The starting design is a 64-residue minibinder against a cupin from Pseudomonadota.

Target sequence: MDSTTEKADFPTAVSDTADLMAKLAYATPETAPLVPGRRTFFKYRDLGVTDATNGRMRAQLTIATGEMQQTGWHYHLCESQFIFTLRGWVDLVFEDGRHIRVSAGESLHIPGGLKHNELAISEDFELLEVSVPAKMGTVACEPPERFVAQGQLRNDRH

Starting binder sequence: MKYRVTLSYPDHSNDEEIEAETPELAREIVKKALKNADPDGDDYAGTLLTVSNEEGEELLREVL

Predicted structure:
Amino acid sequence: MDSTTEKADFPTAVSDTADLMAKLAYATPETAPLVPGRRTFFKYRDLGVTDATNGRMRAQLTIATGEMQQTGWHYHLCESQFIFTLRGWVDLVFEDGRHIRVSAGESLHIPGGLKHNELAISEDFELLEVSVPAKMGTVACEPPERFVAQGQLRNDRH
Amino acid sequence: MKYRVTLSYPDHSNDEEIEAETPELAREIVKKALKNADPDGDDYAGTLLTVSNEEGEELLREVL
């Protein structure tokens, strides 16, 4: 008994137009102001996608407002996280040792479970961030073995 | 009107100036942003939210 008939709750061609239009999300600086988050060096602009998708997808702007220290090693409880840098850059390192700077006009997909650490941002850093599902957890973890054995910087908040 | 909405955590705080019709609306704008945008927002139950006017007078407070 395969689940090919097990469906997501996707709209279909028979969906009510009024229902579909209620899920249209259009955001401007006036309708989606910058607000503080829990991190002192970021502010956020919610783009209305969480509500429009009933939690299946989140889209936001993340804007630097202060000096960032590295985030520490962590991974997310999600299917996918996608970022697109709008201004400046962010430096990341991944559990396999790869170091990537994502600069303006560039994108990065980070699958859930992949250990990474954001090391630094530019002063003018701004990005679009998308996640599936909208709610994603952040799990702090130990630095990968390769970094501990090589004397790399450790995450002190295990 | 301009309000200052402050989120206070055990060892730090973050705030921003929010344009809203009422202090209650300024509070709701930030609460929605925590729910929808900040990836860590729902992991910090017990955070204190305050709304102040431009003179620094506290107008309301709520433990989230």

All structures and binding effects described here are model predictions, and experiments might show otherwise.

The binder's first two strands lie against the target loop spanning P33 to T40, where binder N14 hydrogen-bonds to the backbone of G37 and R39. From the binder's helix, K32 pairs with target D51, and N36 hydrogen-bonds to target D46 and D51. The binder loop that follows crosses target Y44 and Q60. Each variant is compared with the baseline, the best design up to that point, and substitutions are carried forward only where stated.

## D43->L

Binder D43 is a loop residue with no stable target contact. The D43->L variant and the baseline are predicted to bind about equally. The leucine rests against target R38, but this added contact with a flexible, charged residue appears to be worth little.

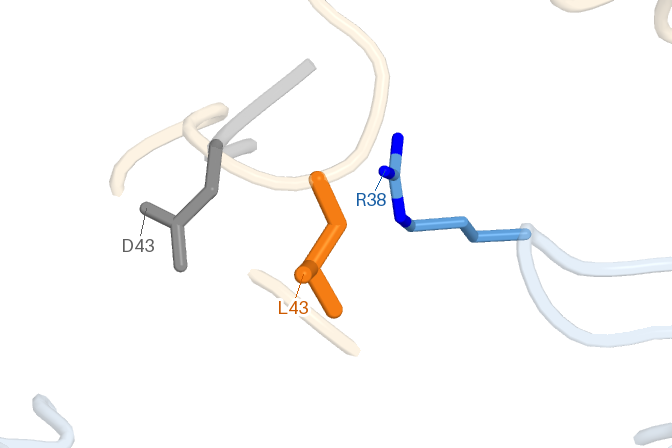
D43->L beside target R38, with the old binder overlaid on the new pose, the old side chain in gray, the new one in orange and the target in blue. In every panel, a dashed line is a polar contact in that particular model; the text follows the consensus of the predictions, so the two can differ.

## D38->E

In the same binder loop, D38 hydrogen-bonds to the backbone of target R38 and touches target Y44. The predicted affinity with D38->E roughly equals the baseline's. Glutamate keeps the hydrogen bond while leaning on target R38 in place of Y44, suggesting that either acid can serve.

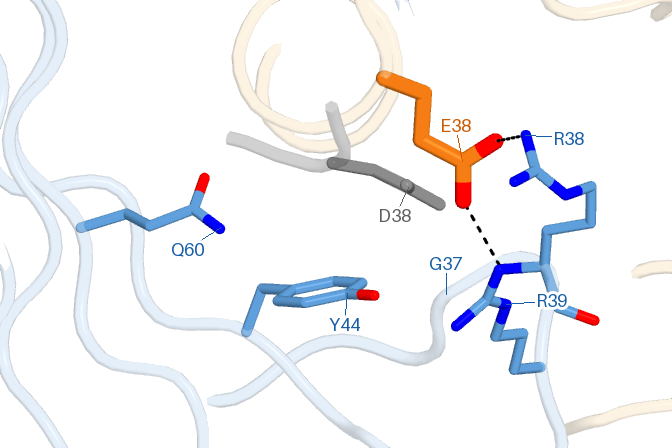
D38->E with target G37, R38, R39, Y44 and Q60.

## A37->I

Binder A37, just past the helix, sits against target Y44, D46 and Q60, and its backbone hydrogen-bonds to target R58 and Q60. The computed change in binding for A37->I is an increase, and the variant becomes the baseline. Isoleucine meets the same Y44, D46 and Q60 surface, although the backbone bonds and some packing elsewhere disappear. Its larger hydrophobic side chain probably fills this site better than a methyl group does.

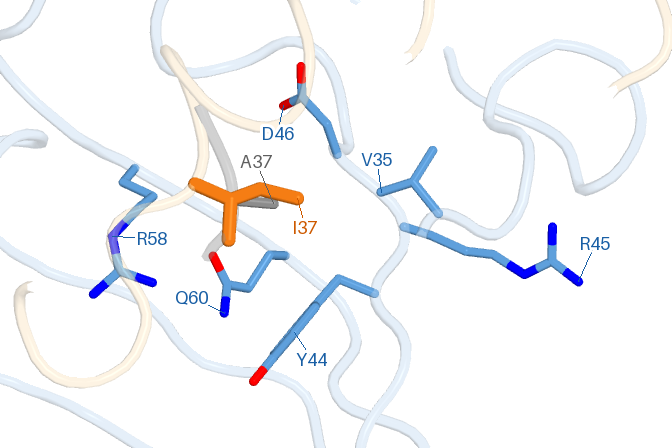
A37->I among target V35, Y44, D46, R58 and Q60.

## N36->K

On the binder helix, N36 lies against target D46 and T50, hydrogen-bonding to the former through its side chain and the latter through its backbone. Judged against the baseline, the N36->K variant's modelled hold is looser. Lysine forms a salt bridge with target D51 but loses both hydrogen bonds, which the charge pair apparently cannot replace.

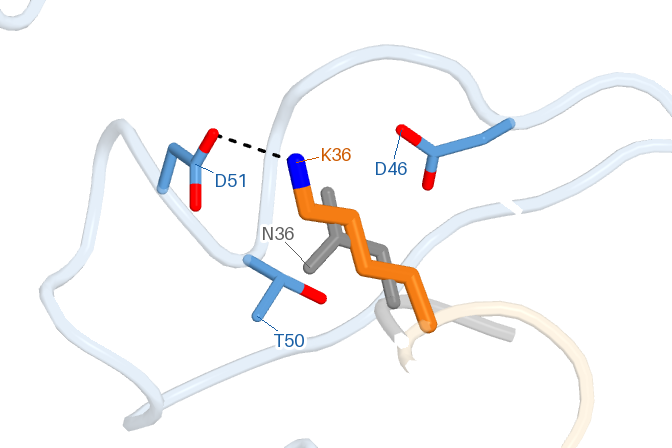
N36->K with target D46, T50 and D51.

## D42->R

Binder loop residue D42 has no persistent target partner in the baseline. Following D42->R, predicted binding is essentially unaltered. Arginine hydrogen-bonds to the backbone of target T138, while binder N36 loses its backbone bond to target T50, so gain and loss may cancel.

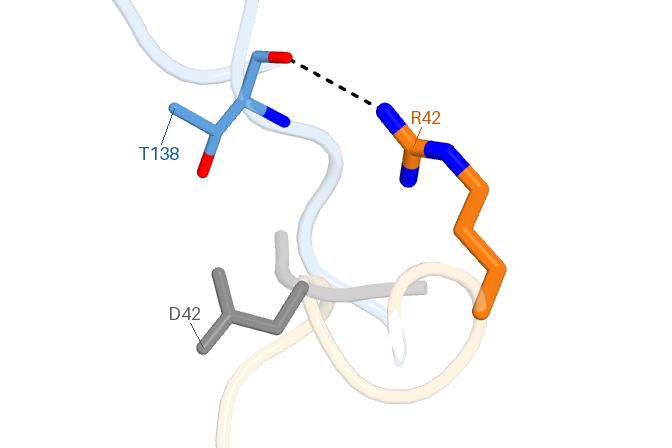
D42->R near target T138, with the old binder overlaid on the new pose.

## N36->S

N36->S shortens the binder residue that hydrogen-bonds to target D46 and T50. The variant is expected to bind about as tightly as the baseline. Serine bonds to both partners, although binder K32 loses its salt bridge with target D51. A small polar side chain seems able to do asparagine's job here.

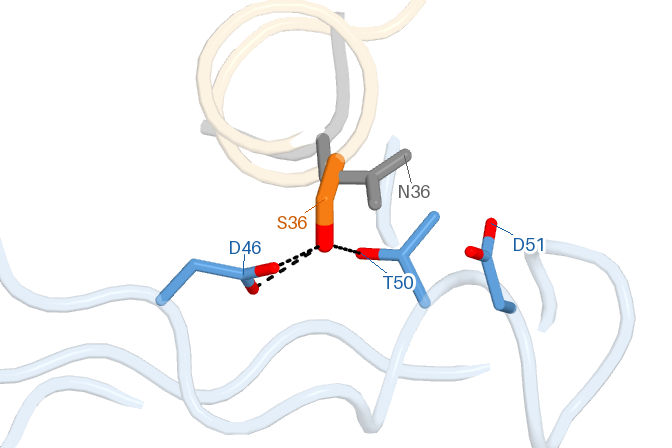
N36->S with target D46, T50 and D51.

## N14->Y and N36->Q

Binder N14, on the second strand, touches target P36 and bonds to the backbone of target G37 and R39, while binder N36 engages target D46 and T50. The predicted affinity with N14->Y and N36->Q trails the baseline's by a wide margin. No reliable pose emerges, so new contacts cannot be assigned. Both larger side chains may disrupt short-range hydrogen bonds, but their effects cannot be separated.

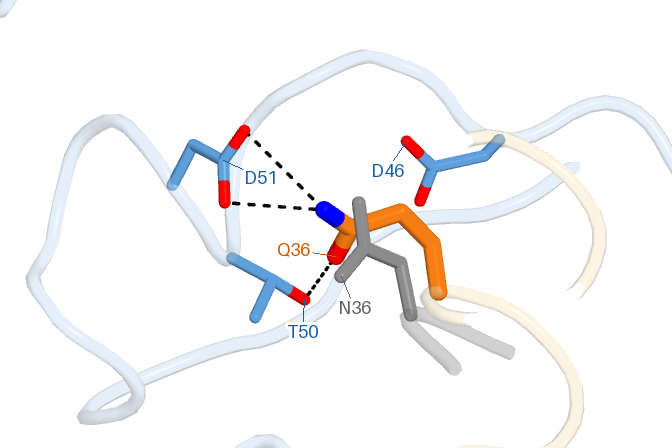
N36->Q with target D46, T50 and D51.

## D40->Q

Binder loop residue D40 makes no consistent target contact in this baseline. For D40->Q, the computed change in binding is negligible. Glutamine reaches target K135, a contact probably too peripheral to matter.

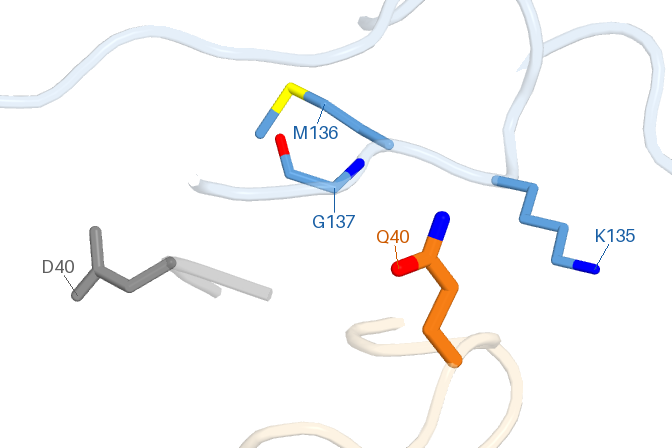
D40->Q near target K135, M136 and G137, with the old binder overlaid on the new pose.

## Y9->F and E17->W

Binder Y9, on the first strand, lies against target R38 and hydrogen-bonds to its backbone, whereas E17, on the binder's second strand, has no regular target contact. With Y9->F and E17->W, the modelled hold is firmer than the baseline's, and both are carried forward.

Phenylalanine gives up the hydrogen bond but contacts target G37 as well as R38, and the tryptophan remains off the interface. Binder D43 and Y44 gain hydrogen bonds to target R38. Removing the hydroxyl may let these neighbors settle around the target loop, though neither substitution can be credited alone.

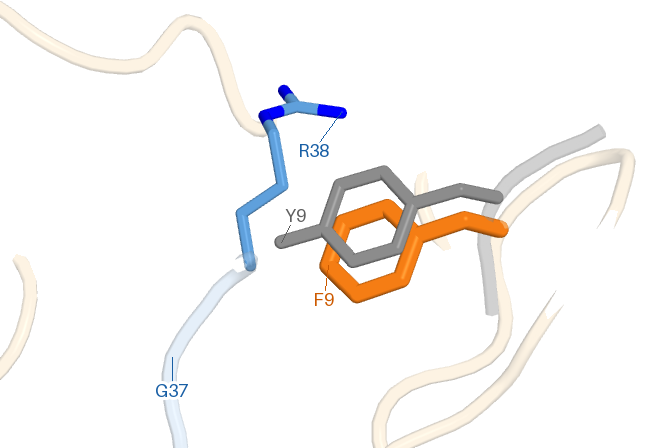
Y9->F beside target G37 and R38.

## N36->V

Binder N36 now hydrogen-bonds to target D46, D51 and, through its backbone, T50. Following N36->V, predicted binding is sharply reduced, and the binder cannot be placed with confidence. Valine's side chain offers the acidic patch no hydrogen bond, and its branching is unfavorable in helices. Either could explain why it fares so differently from serine.

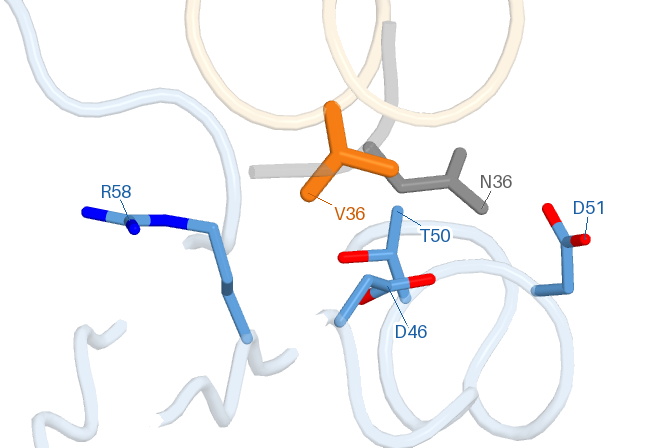
N36->V with target D46, T50, D51 and R58.

## N14->S and E16->N

On the binder's second strand, N14 bonds to the backbone of target G37 and R39, while E16 touches target L34 and P36 and forms a salt bridge with target K43. The variant with N14->S and E16->N is predicted to bind more weakly than the baseline. Serine touches target P36 and hydrogen-bonds to K43, and the new asparagine retains only target L34. The lost backbone bonds, the lost salt bridge or both are likely responsible.

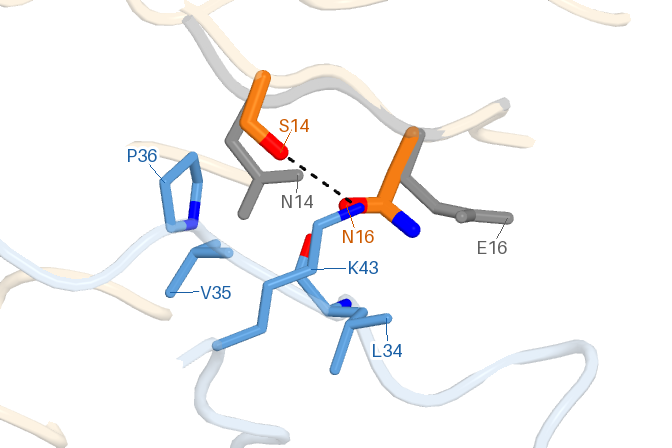
N14->S and E16->N with target L34, V35, P36 and K43, with the old binder overlaid on the new pose.

## N14->Y and D40->S

Binder N14 bonds to the target loop backbone and contacts target P36 and T40, while binder D40 now rests against target K135. The computed affinity with N14->Y and D40->S falls short of the baseline's. Tyrosine keeps only the contact with target P36, and serine merely grazes target K135. Since binder position 40 tolerates glutamine in an earlier variant, the missing N14 hydrogen bonds are the likelier cause, although the pair does not isolate them.

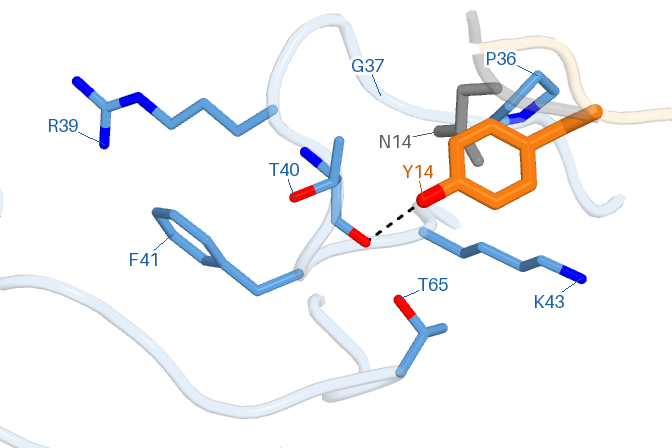
N14->Y among target P36, G37, R39, T40 and K43.

## P39->E

Binder loop residue P39 touches only target K135 in the baseline. The predicted change in binding for P39->E is a large increase, and the variant becomes the baseline.

Glutamate nestles against target G37, R38, R39 and Y44, hydrogen-bonding to the backbone of both arginines and to the tyrosine. Its neighbors also shift: binder D38 meets target R58 and Q60, and binder D40 pairs with target R39. The carboxylate probably suits the backbone NH groups of this positively charged loop, and removing proline may free the binder loop to reach them.

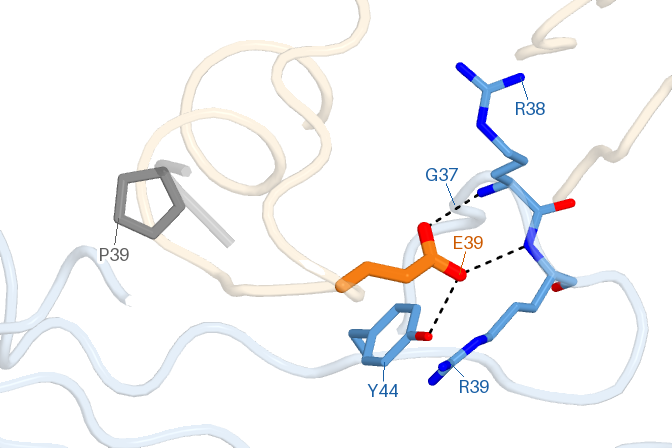
P39->E with target G37, R38, R39 and Y44, with the old binder overlaid on the new pose.

## L7->K and D40->N

Binder L7, on the first strand, covers target P36 and G37, and binder D40 forms a salt bridge with target R39. With L7->K and D40->N, the modelled hold is far looser than the baseline's. Lysine stays against target P36 and bonds to its backbone but leaves G37, while asparagine trades the salt bridge for contact with target H74 and T138. Binder N14 also loses its bond to target R39. Placing a charge in a nonpolar contact and breaking the ion pair may both contribute.

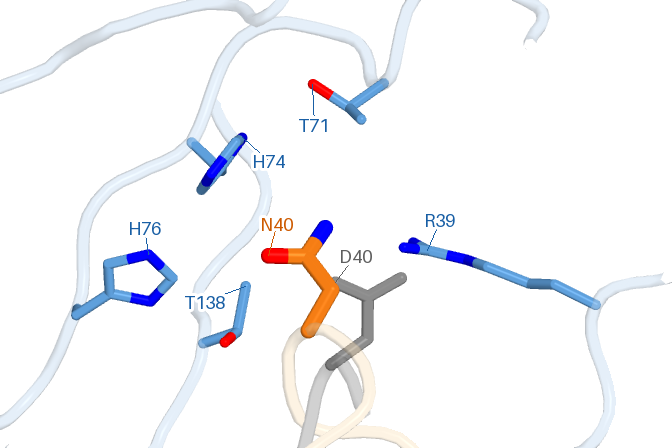
D40->N with target R39, T71, H74, H76 and T138.

## E39->D

Binder E39 hydrogen-bonds to target Y44 and the backbone of target R38 and R39. Following E39->D, computed binding is about the same. Aspartate keeps the bonds to target R38 and Y44 and takes over the salt bridge with target R39 from binder D40. The carboxylate therefore seems to matter more than side-chain length.

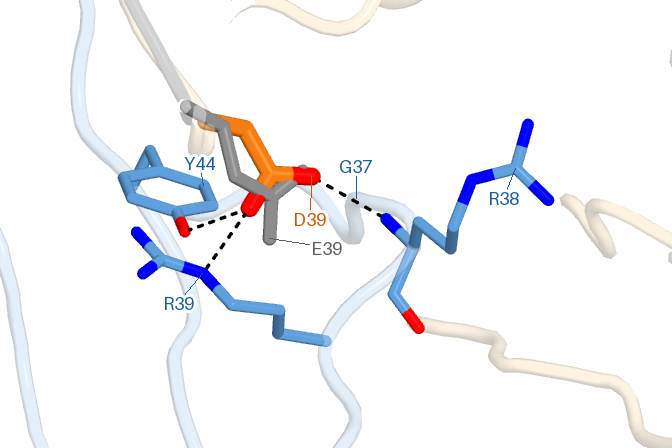
E39->D with target G37, R38, R39 and Y44.

## D38->W

Binder D38 contacts target R58 and M136, bonds through its backbone to target Q60, and lies near the like charge of target E129. The D38->W variant is predicted to bind less tightly than the baseline. Tryptophan keeps those contacts, removes the charge pairing, reaches target H76 and bonds to the backbone of target M136. These gains do not explain the result, though its bulk may disturb binder E39, which loses packing against target R39.

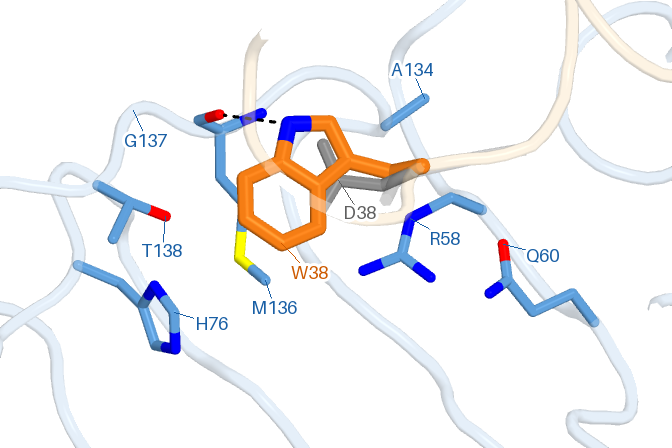
D38->W among target R58, Q60, H76 and M136.

## I37->F and Y44->H

In the binder loop, I37 fits against target Y44, D46 and Q60, and the binder's own Y44 touches target G37. The expected affinity with I37->F and Y44->H lies far below the baseline's. Phenylalanine exchanges target D46 for V35, and histidine only brushes target R38. An oversized ring at binder position 37 or the lost contact with target G37 could each play a part.

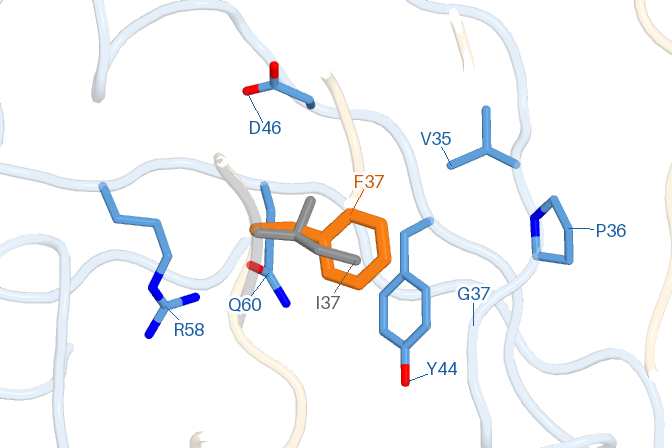
I37->F among target V35, Y44, D46 and Q60.

## Final design and target preferences

The best design carries Y9->F, E17->W, A37->I and P39->E. It is predicted to bind far better than the starting design, with a confidently modelled interface.

Final binder sequence: MKYRVTLSFPDHSNDEWIEAETPELAREIVKKALKNIDEDGDDYAGTLLTVSNEEGEELLREVL

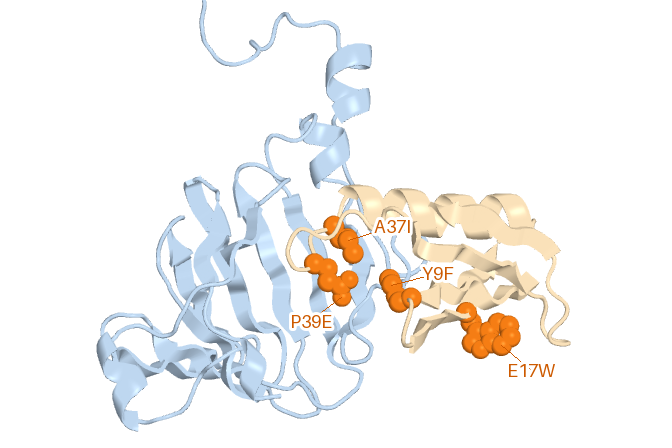
The final complex, with the target in pale blue, the binder in pale orange and the side chains that differ from the start as orange spheres.

The predictions favor a binder that grips the target's P36 to R39 loop, largely through its backbone. An acid at binder position 39, either glutamate or aspartate, bonds to that backbone and to target Y44. Asparagine at binder position 14 adds further backbone bonds, and nonpolar residues at 7 and 9 cover the loop. Binder E16 and D40 pair with target K43 and R39. Support for these surrounding residues comes mainly from paired substitutions and is less certain.

On the adjoining surface, the predictions favor a medium-sized aliphatic residue, isoleucine, at binder position 37, against target Y44, D46 and Q60. Binder position 36 suits a compact hydrogen-bonding residue, asparagine or serine, facing target D46 and T50.

They disfavor lysine or valine at binder position 36 and tryptophan at 38, along with the combinations that replace binder N14, put a charge at 7, or pair phenylalanine at 37 with histidine at 44. Extra peripheral contacts from binder positions 40, 42 and 43 bring no clear predicted gain.